Designing a nanobody against holo-[acyl-carrier-protein] synthase

The target is holo-[acyl-carrier-protein] synthase from the Bacteroidota/Chlorobiota group.

Target sequence: MIKGIGVDNVDVRRIARTLQQYGERFEQKIFTPEEIVYCRWSPERTAERYAARFAAKEAFAKAIGTGVRLGFRWREVSVGKEKTGRPILYLSGGMAERYGHLRSHISLSHTDDMAIAMIVLEEEL

Starting nanobody, numbered sequentially: EVQLVESGGGLVQPGGSLRLSCAASGYDDIFDYMGWYRQAPGKGREFVAAIYLVSPPEYADSVKGRFTISRDNSKNTVYLQMNSLRAEDTAVYYCAAKDGPYDPPEYWGQGTQVTVSS

Predicted structure:
Amino acid sequence: MIKGIGVDNVDVRRIARTLQQYGERFEQKIFTPEEIVYCRWSPERTAERYAARFAAKEAFAKAIGTGVRLGFRWREVSVGKEKTGRPILYLSGGMAERYGHLRSHISLSHTDDMAIAMIVLEEEL
Amino acid sequence: EVQLVESGGGLVQPGGSLRLSCAASGYDDIFDYMGWYRQAPGKGREFVAAIYLVSPPEYADSVKGRFTISRDNSKNTVYLQMNSLRAEDTAVYYCAAKDGPYDPPEYWGQGTQVTVSS
């Protein structure tokens, strides 16, 4: 049974400006070490990769119903990749305790200027 | 200890302008959210404007086009430029901040009075 759906889009240029303004403080506030390593690996794609991960975290927050499920933390929701290159979500801390029993599905897409993420949460038997 | 200190309030005629400032101290990180709320006598505290790390600024419908929120590049001060002020803008204006993008504001200033009268 589907328990929630979230979608979000993020302007890559806003990520780039925020990254320029705050640097490492922004990265460490929002992203896990694993996400930072991945995003920084390709310098010309760093802002795009951060934008996709930021959109995914926002989409997750929408999928859990942020008004009902307060306590969201940026770094407790992390985007990784399977060997096939398919994105997956990892939860930790409070997010894992509350929502780790749900199966998550994630899809990412982008243009040069915008990243979009969609998340579907479903209850398993 | 985190402290938010508002300044720039005062008495102004209808149609006038004021610029409020909020300086944050005692916080070693950056806030997910800084914003302004206001409370008129006998009314509840209502949202006015917010500025985020990434998302575009938000405004209450009643102030769109007249108020502009901005942040100092040195990053611990937010401003509210209030133009075309009206009597209904009379209120105590509070600065608010939070860490945690969906939590209620955690830190509040003491407020600054804005009075718009003929």

All structures and changes in binding here are computed, not measured.

The first mutant changes the binder's leucine 53 to valine and serine 55 to isoleucine, in CDR2. Leu53 lies against the target's Tyr22 and Lys29, its backbone hydrogen-bonding to Thr18, while Ser55 grazes Arg14 and Glu58. My verdict on the prediction: far worse. No reliable pose emerges; perhaps these beta-branched side chains fit the loop poorly.

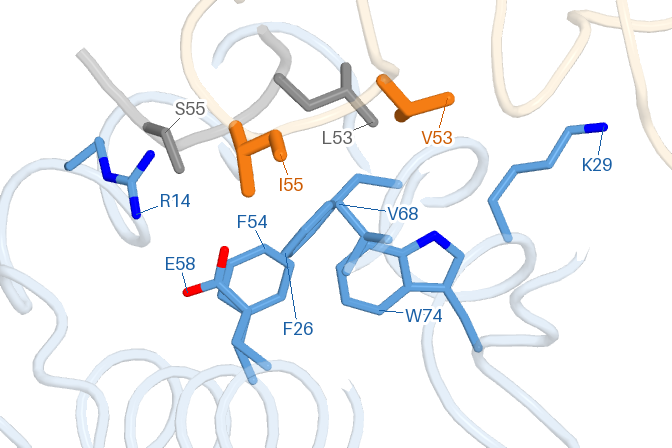
Leucine 53 to valine and serine 55 to isoleucine near Arg14, Lys29 and Glu58, with old side chains gray, new ones orange and target residues blue. In every panel, a dashed line is a polar contact in that particular model; the discussion ignores those that don't recur across predictions.

Next come leucine 53 to tyrosine and proline 56 to lysine. Pro56 rests on the target's Arg14. This binder is predicted to grip far more loosely than the start. Its placement is uncertain; tyrosine may be too bulky, or lysine repelled by Arg14.

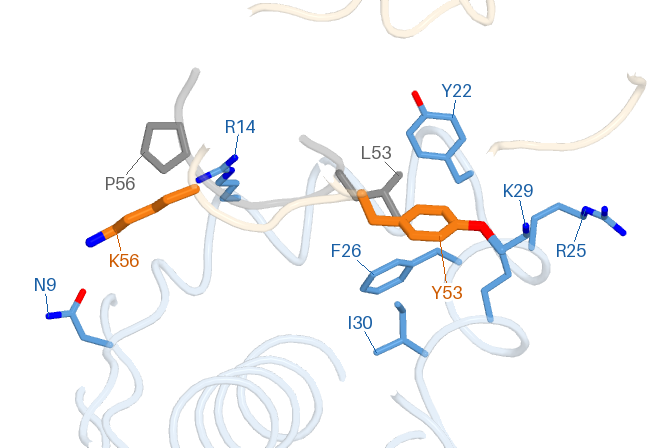
Leucine 53 to tyrosine and proline 56 to lysine near the target's Arg14, Tyr22 and Lys29.

In CDR3, glycine 100 to aspartate comes with proline 104 to threonine. The originals only brush the target's Arg73 and Leu70, respectively. For predicted binding, this mutant is far inferior to the start. It finds no convincing pose, and such light contacts don't explain why.

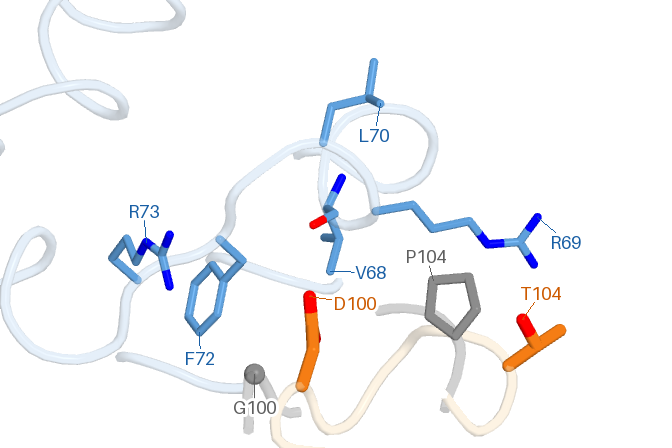
Glycine 100 to aspartate and proline 104 to threonine near the target's Leu70 and Arg73.

Valine 54 to proline is paired with proline 104 to leucine. Val54 nestles among the target's Ile15, Phe26 and Phe54, whereas Pro104 is peripheral. Predicted binding declines sharply. There is no dependable pose; proline might distort the backbone at that hydrophobic patch.

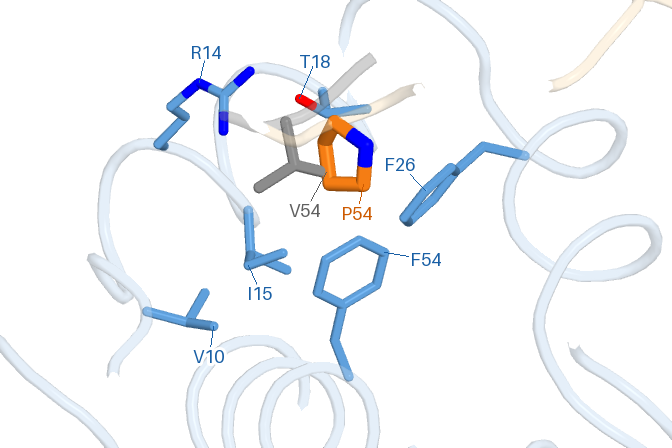
Valine 54 to proline near the target's Ile15, Phe26 and Phe54.

Another mutant combines valine 54 to tyrosine, at the same patch, with isoleucine 30 to phenylalanine in CDR1. Ile30 touches the target's Tyr22 and Lys29, hydrogen-bonding to the latter through its backbone. The computed result, in short, is far worse. The pose is unresolved, possibly because the rings crowd spaces suited to smaller side chains.

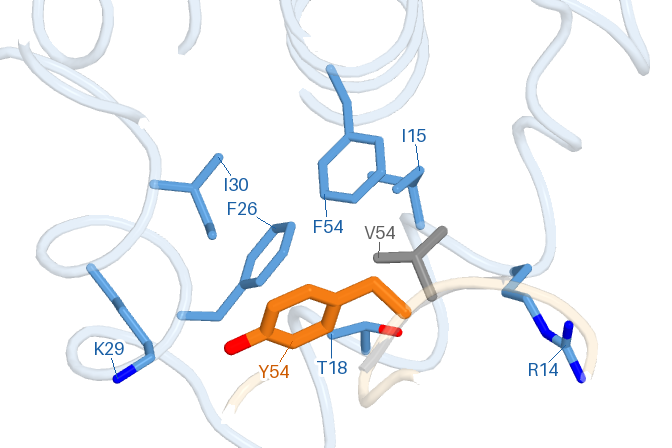
Valine 54 to tyrosine near the target's Ile15, Phe26 and Phe54.

Now take tyrosine 27 to phenylalanine and aspartate 103 to alanine. Tyr27 skims the target's Lys29; Asp103 forms a salt bridge with Arg73 and a hydrogen bond to the Gly71 backbone. The binder is expected to grip about as tightly as the start, which stays best. Phe27 makes no lasting contact and Ala103 just grazes Arg69, so Asp103's bonds seem dispensable here.

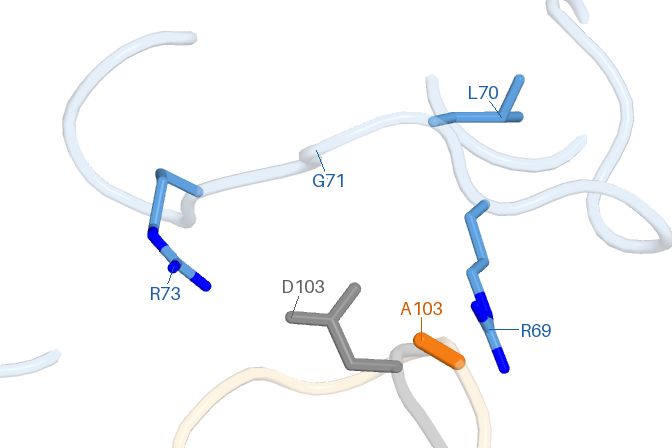
Aspartate 103 to alanine near the target's Arg69, Gly71 and Arg73.

Isoleucine 30 to phenylalanine returns, with tyrosine 102 to tryptophan. Tyr102 hydrogen-bonds to the target's Glu58 and sits against Ala61 and Phe72. The pair leaves the binder inferior in predicted binding. Phe30 adds packing on Arg25 and Phe26, and Trp102 reaches Arg69, but the Glu58 bond disappears, a plausible cost. Since Phe30 permits a pose here, Tyr54 looks the likelier problem earlier.

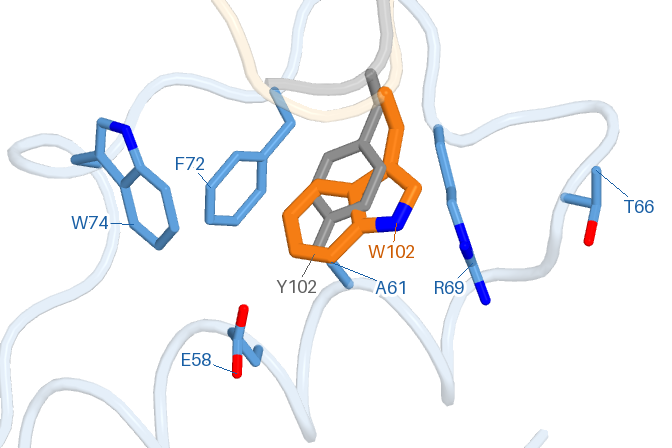
Tyrosine 102 to tryptophan near the target's Glu58, Ala61 and Phe72.

The next substitutions are aspartate 32 to glutamine and proline 104 to isoleucine. Asp32 salt-bridges to the target's Lys29 and hydrogen-bonds to Trp74; Pro104 skims Leu70. Modelled binding declines. Gln32 merely leans on Trp74, Ile104 makes no stable contact, and the binder's Asp103 loses Arg73. The missing polar bonds may be responsible.

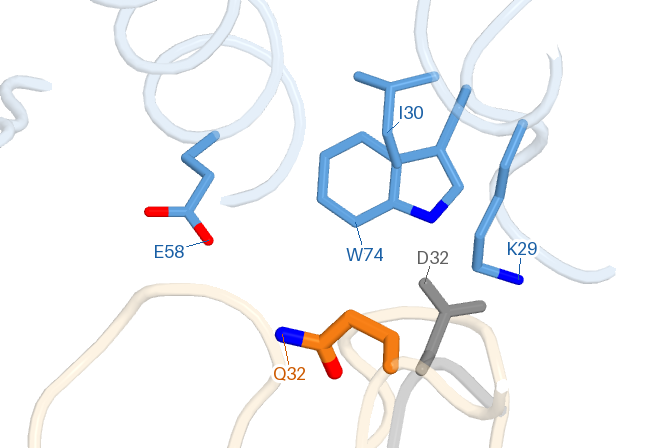
Aspartate 32 to glutamine near the target's Lys29 and Trp74.

Tyrosine 33 to glutamate arrives with serine 55 to lysine. Tyr33 has no persistent target contact, and Ser55 lightly touches the target's Arg14 and Glu58. In a word, the prediction is better, and this becomes the best design so far. Glu33 makes no stable contact and Lys55 only grazes Arg14, so contacts don't explain the gain, though lysine may suit the nearby acidic Glu58.

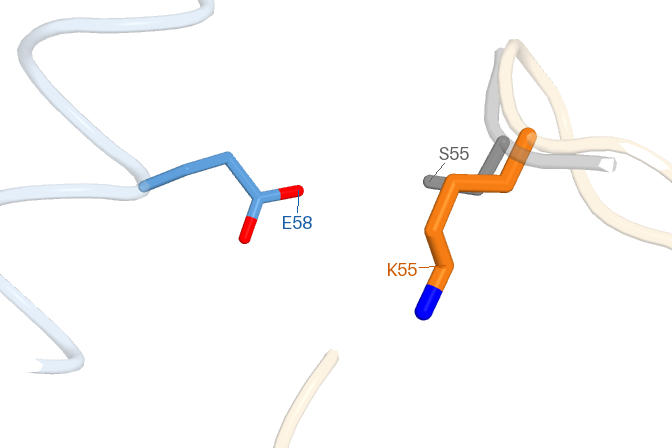
Serine 55 to lysine near the target's Glu58.

On that background come aspartate 32 to histidine and tyrosine 102 to phenylalanine. Asp32 still bonds to the target's Lys29 and Trp74, and Tyr102 to Glu58. The mutant is predicted to hold more loosely than the best design so far. His32 only packs against Trp74, and Phe102, lacking the hydroxyl, against Ala61 and Lys62. The binder's Lys55 gains salt bridges to Asp8 and Glu58, apparently too little compensation.

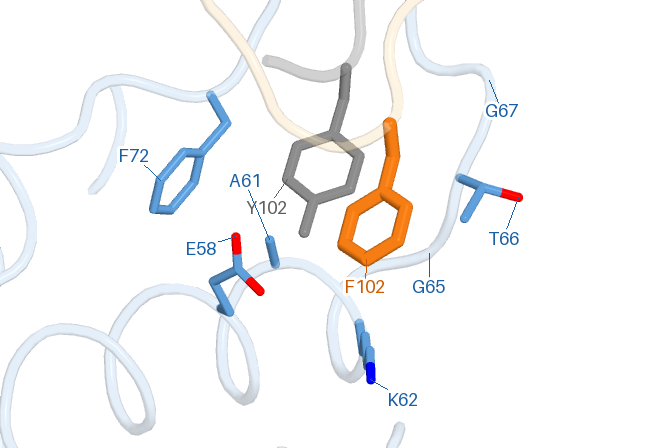
Tyrosine 102 to phenylalanine near the target's Glu58, Ala61 and Lys62.

Tyrosine 102 to phenylalanine is then paired with isoleucine 30 to valine, shortening the side chain against the target's Tyr22 and Lys29. Computed binding is far inferior to the best design so far. No trustworthy pose results. Phe102 allowed one before, so reduced packing at 30 may compound the missing hydroxyl.

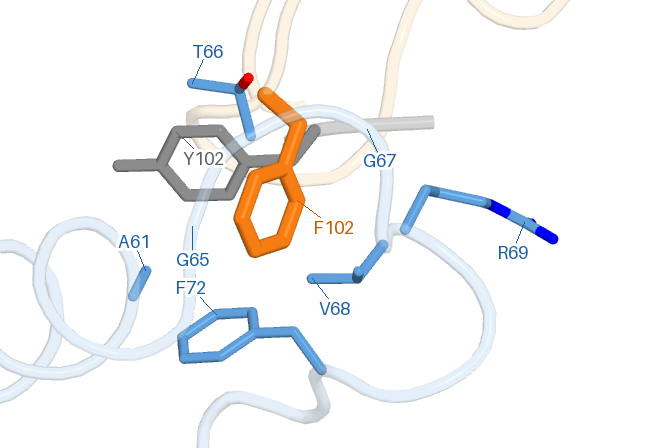
Tyrosine 102 to phenylalanine near the target's Ala61, Arg69 and Phe72.

Proline 101 to serine accompanies aspartate 103 to leucine. Pro101 sits against the target's Phe72 and Trp74, while Asp103 pairs with Arg73. With these introduced, predicted binding declines. Ser101 loses that packing, and Leu103 settles on Arg69. Given that alanine was tolerated at 103, I suspect the loss of proline's ring against the aromatics.

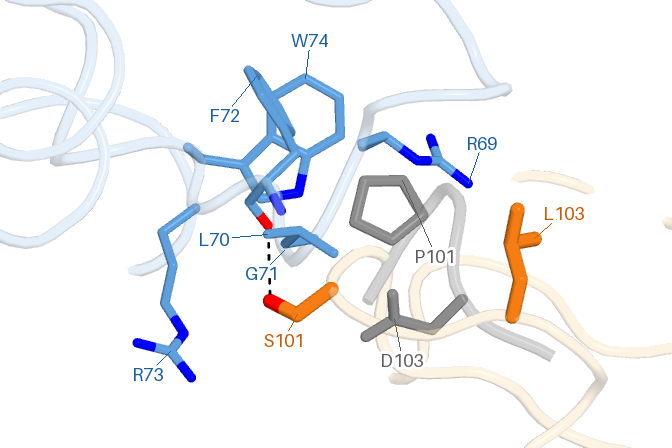
Proline 101 to serine and aspartate 103 to leucine near the target's Arg69, Phe72 and Trp74.

Next are aspartate 28 to threonine and glycine 100 to tyrosine. Asp28 has no lasting target contact, and Gly100 brushes the target's Arg73. I'd sum up the prediction as better, and both substitutions are kept. Thr28 stays off the target, while Tyr100 packs against Arg73, plausibly helping because aromatic rings suit arginine's flat, charged end. The gain comes despite the binder's Asp32 and Asp99 losing their salt bridges to Lys29.

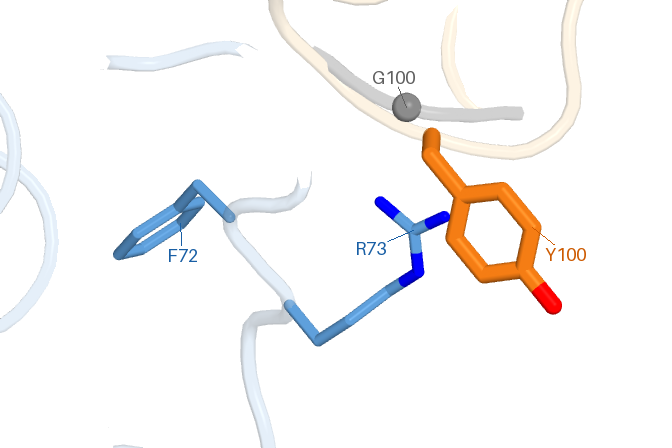
Glycine 100 to tyrosine near the target's Phe72 and Arg73.

Tyrosine 52 to glycine and glutamate 106 to arginine replace binder residues with no stable target contact. This mutant is expected to grip more tightly, and becomes the best design so far. Neither new residue engages the target, but the binder's Lys55 now salt-bridges to Asp8 and hydrogen-bonds to the Asn9 backbone. Glycine may let CDR2 settle differently, though neither substitution is tested alone.

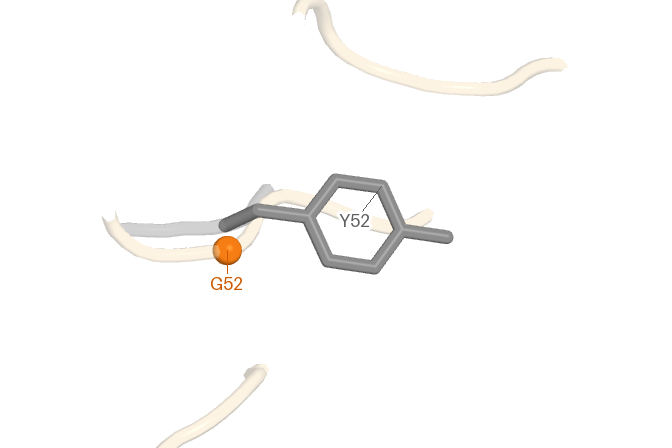
Tyrosine 52 to glycine, with no target residue close enough to draw.

Aspartate 32 to isoleucine joins tyrosine 100 to valine. Asp32 touches the target's Lys29 and hydrogen-bonds to Trp74; Tyr100 lies on Arg73. The modelled binding is inferior to the best design so far. Ile32 still touches Lys29 and Val100 still meets Arg73, but the Trp74 bond is gone, as with glutamine and histidine. That loss or the missing ring could be the cause.

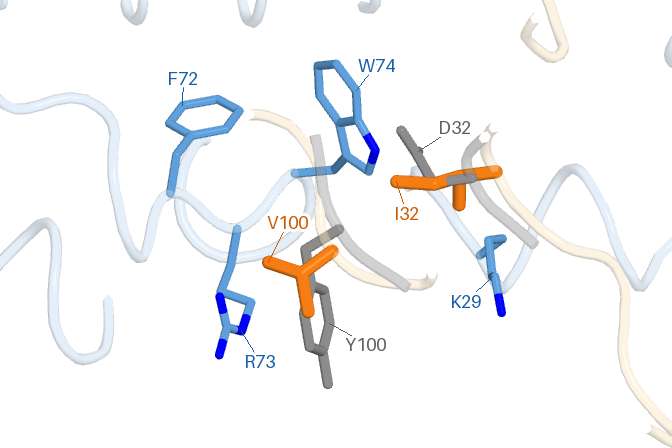
Aspartate 32 to isoleucine and tyrosine 100 to valine near the target's Lys29, Arg73 and Trp74.

Aspartate 29 to tyrosine comes with aspartate 103 to tyrosine. Asp29 now only skims the target's Lys29; Asp103 touches Leu70 and bonds to Gly71 and Arg73. Predicted binding declines. Tyr29 makes no stable contact, and Tyr103 hydrogen-bonds to Gly71 and Arg73 without the salt bridge. Removing both acids may weaken attraction to this basic surface.

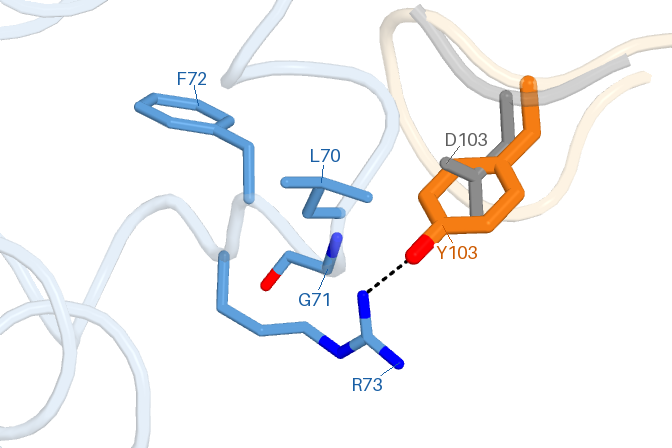
Aspartate 103 to tyrosine near the target's Leu70, Gly71 and Arg73.

Then come phenylalanine 31 to glutamine and aspartate 99 to valine. Phe31 grazes the target's Lys29, to which Asp99's backbone hydrogen-bonds. The predicted outcome is, bluntly, far worse. Both contacts survive, so they don't explain it; the old side chains may support the binder's loops.

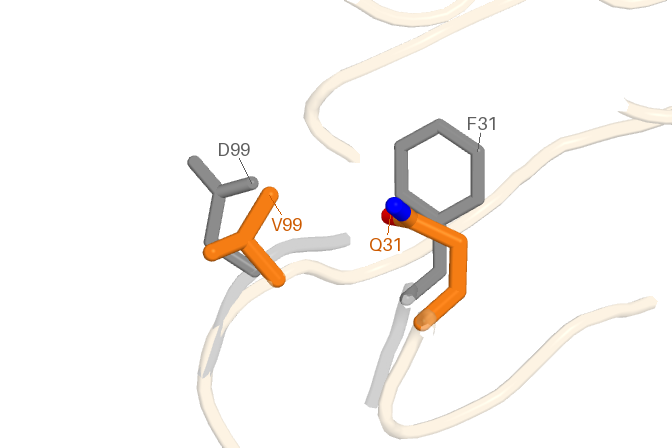
Phenylalanine 31 to glutamine and aspartate 99 to valine, with no target residue close enough to draw.

The overall best carries Thr28, Glu33, Gly52, Lys55, Tyr100 and Arg106. It is predicted to bind far better than the start, with a confidently modelled interface.

Final sequence: EVQLVESGGGLVQPGGSLRLSCAASGYTDIFDEMGWYRQAPGKGREFVAAIGLVKPPEYADSVKGRFTISRDNSKNTVYLQMNSLRAEDTAVYYCAAKDYPYDPPRYWGQGTQVTVSS

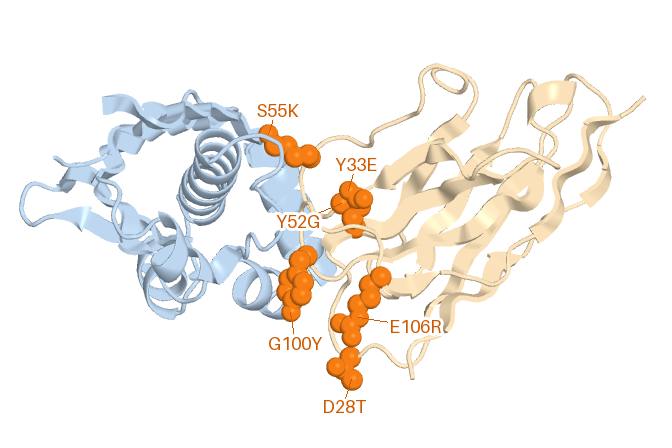
The final complex, target pale blue and binder pale orange, with side chains that differ from the start as orange spheres.

Since substitutions came in pairs, individual preferences remain inferences. The predictions favor moderately sized hydrophobic side chains on the target's helices: the binder's Ile30 and Leu53 against Tyr22 and Lys29, and Val54 among Ile15, Phe26 and Phe54. They also favor the binder's Pro56 on Arg14, Pro101 against Phe72 and Trp74, and an aromatic ring at 100 beside Arg73.

The favored polar contacts run from the binder's Asp32 to Trp74, Tyr102 to Glu58, and Lys55 to Asp8. The binder's Asp103 suits Arg73, though alanine appears tolerable there. The predictions argue against resizing binder positions 30, 53 and 54, removing Tyr102's hydroxyl, or replacing Asp32. They also counsel caution with Phe31, Asp99 and Pro104, whose side chains offer little direct contact but may hold the loops in shape.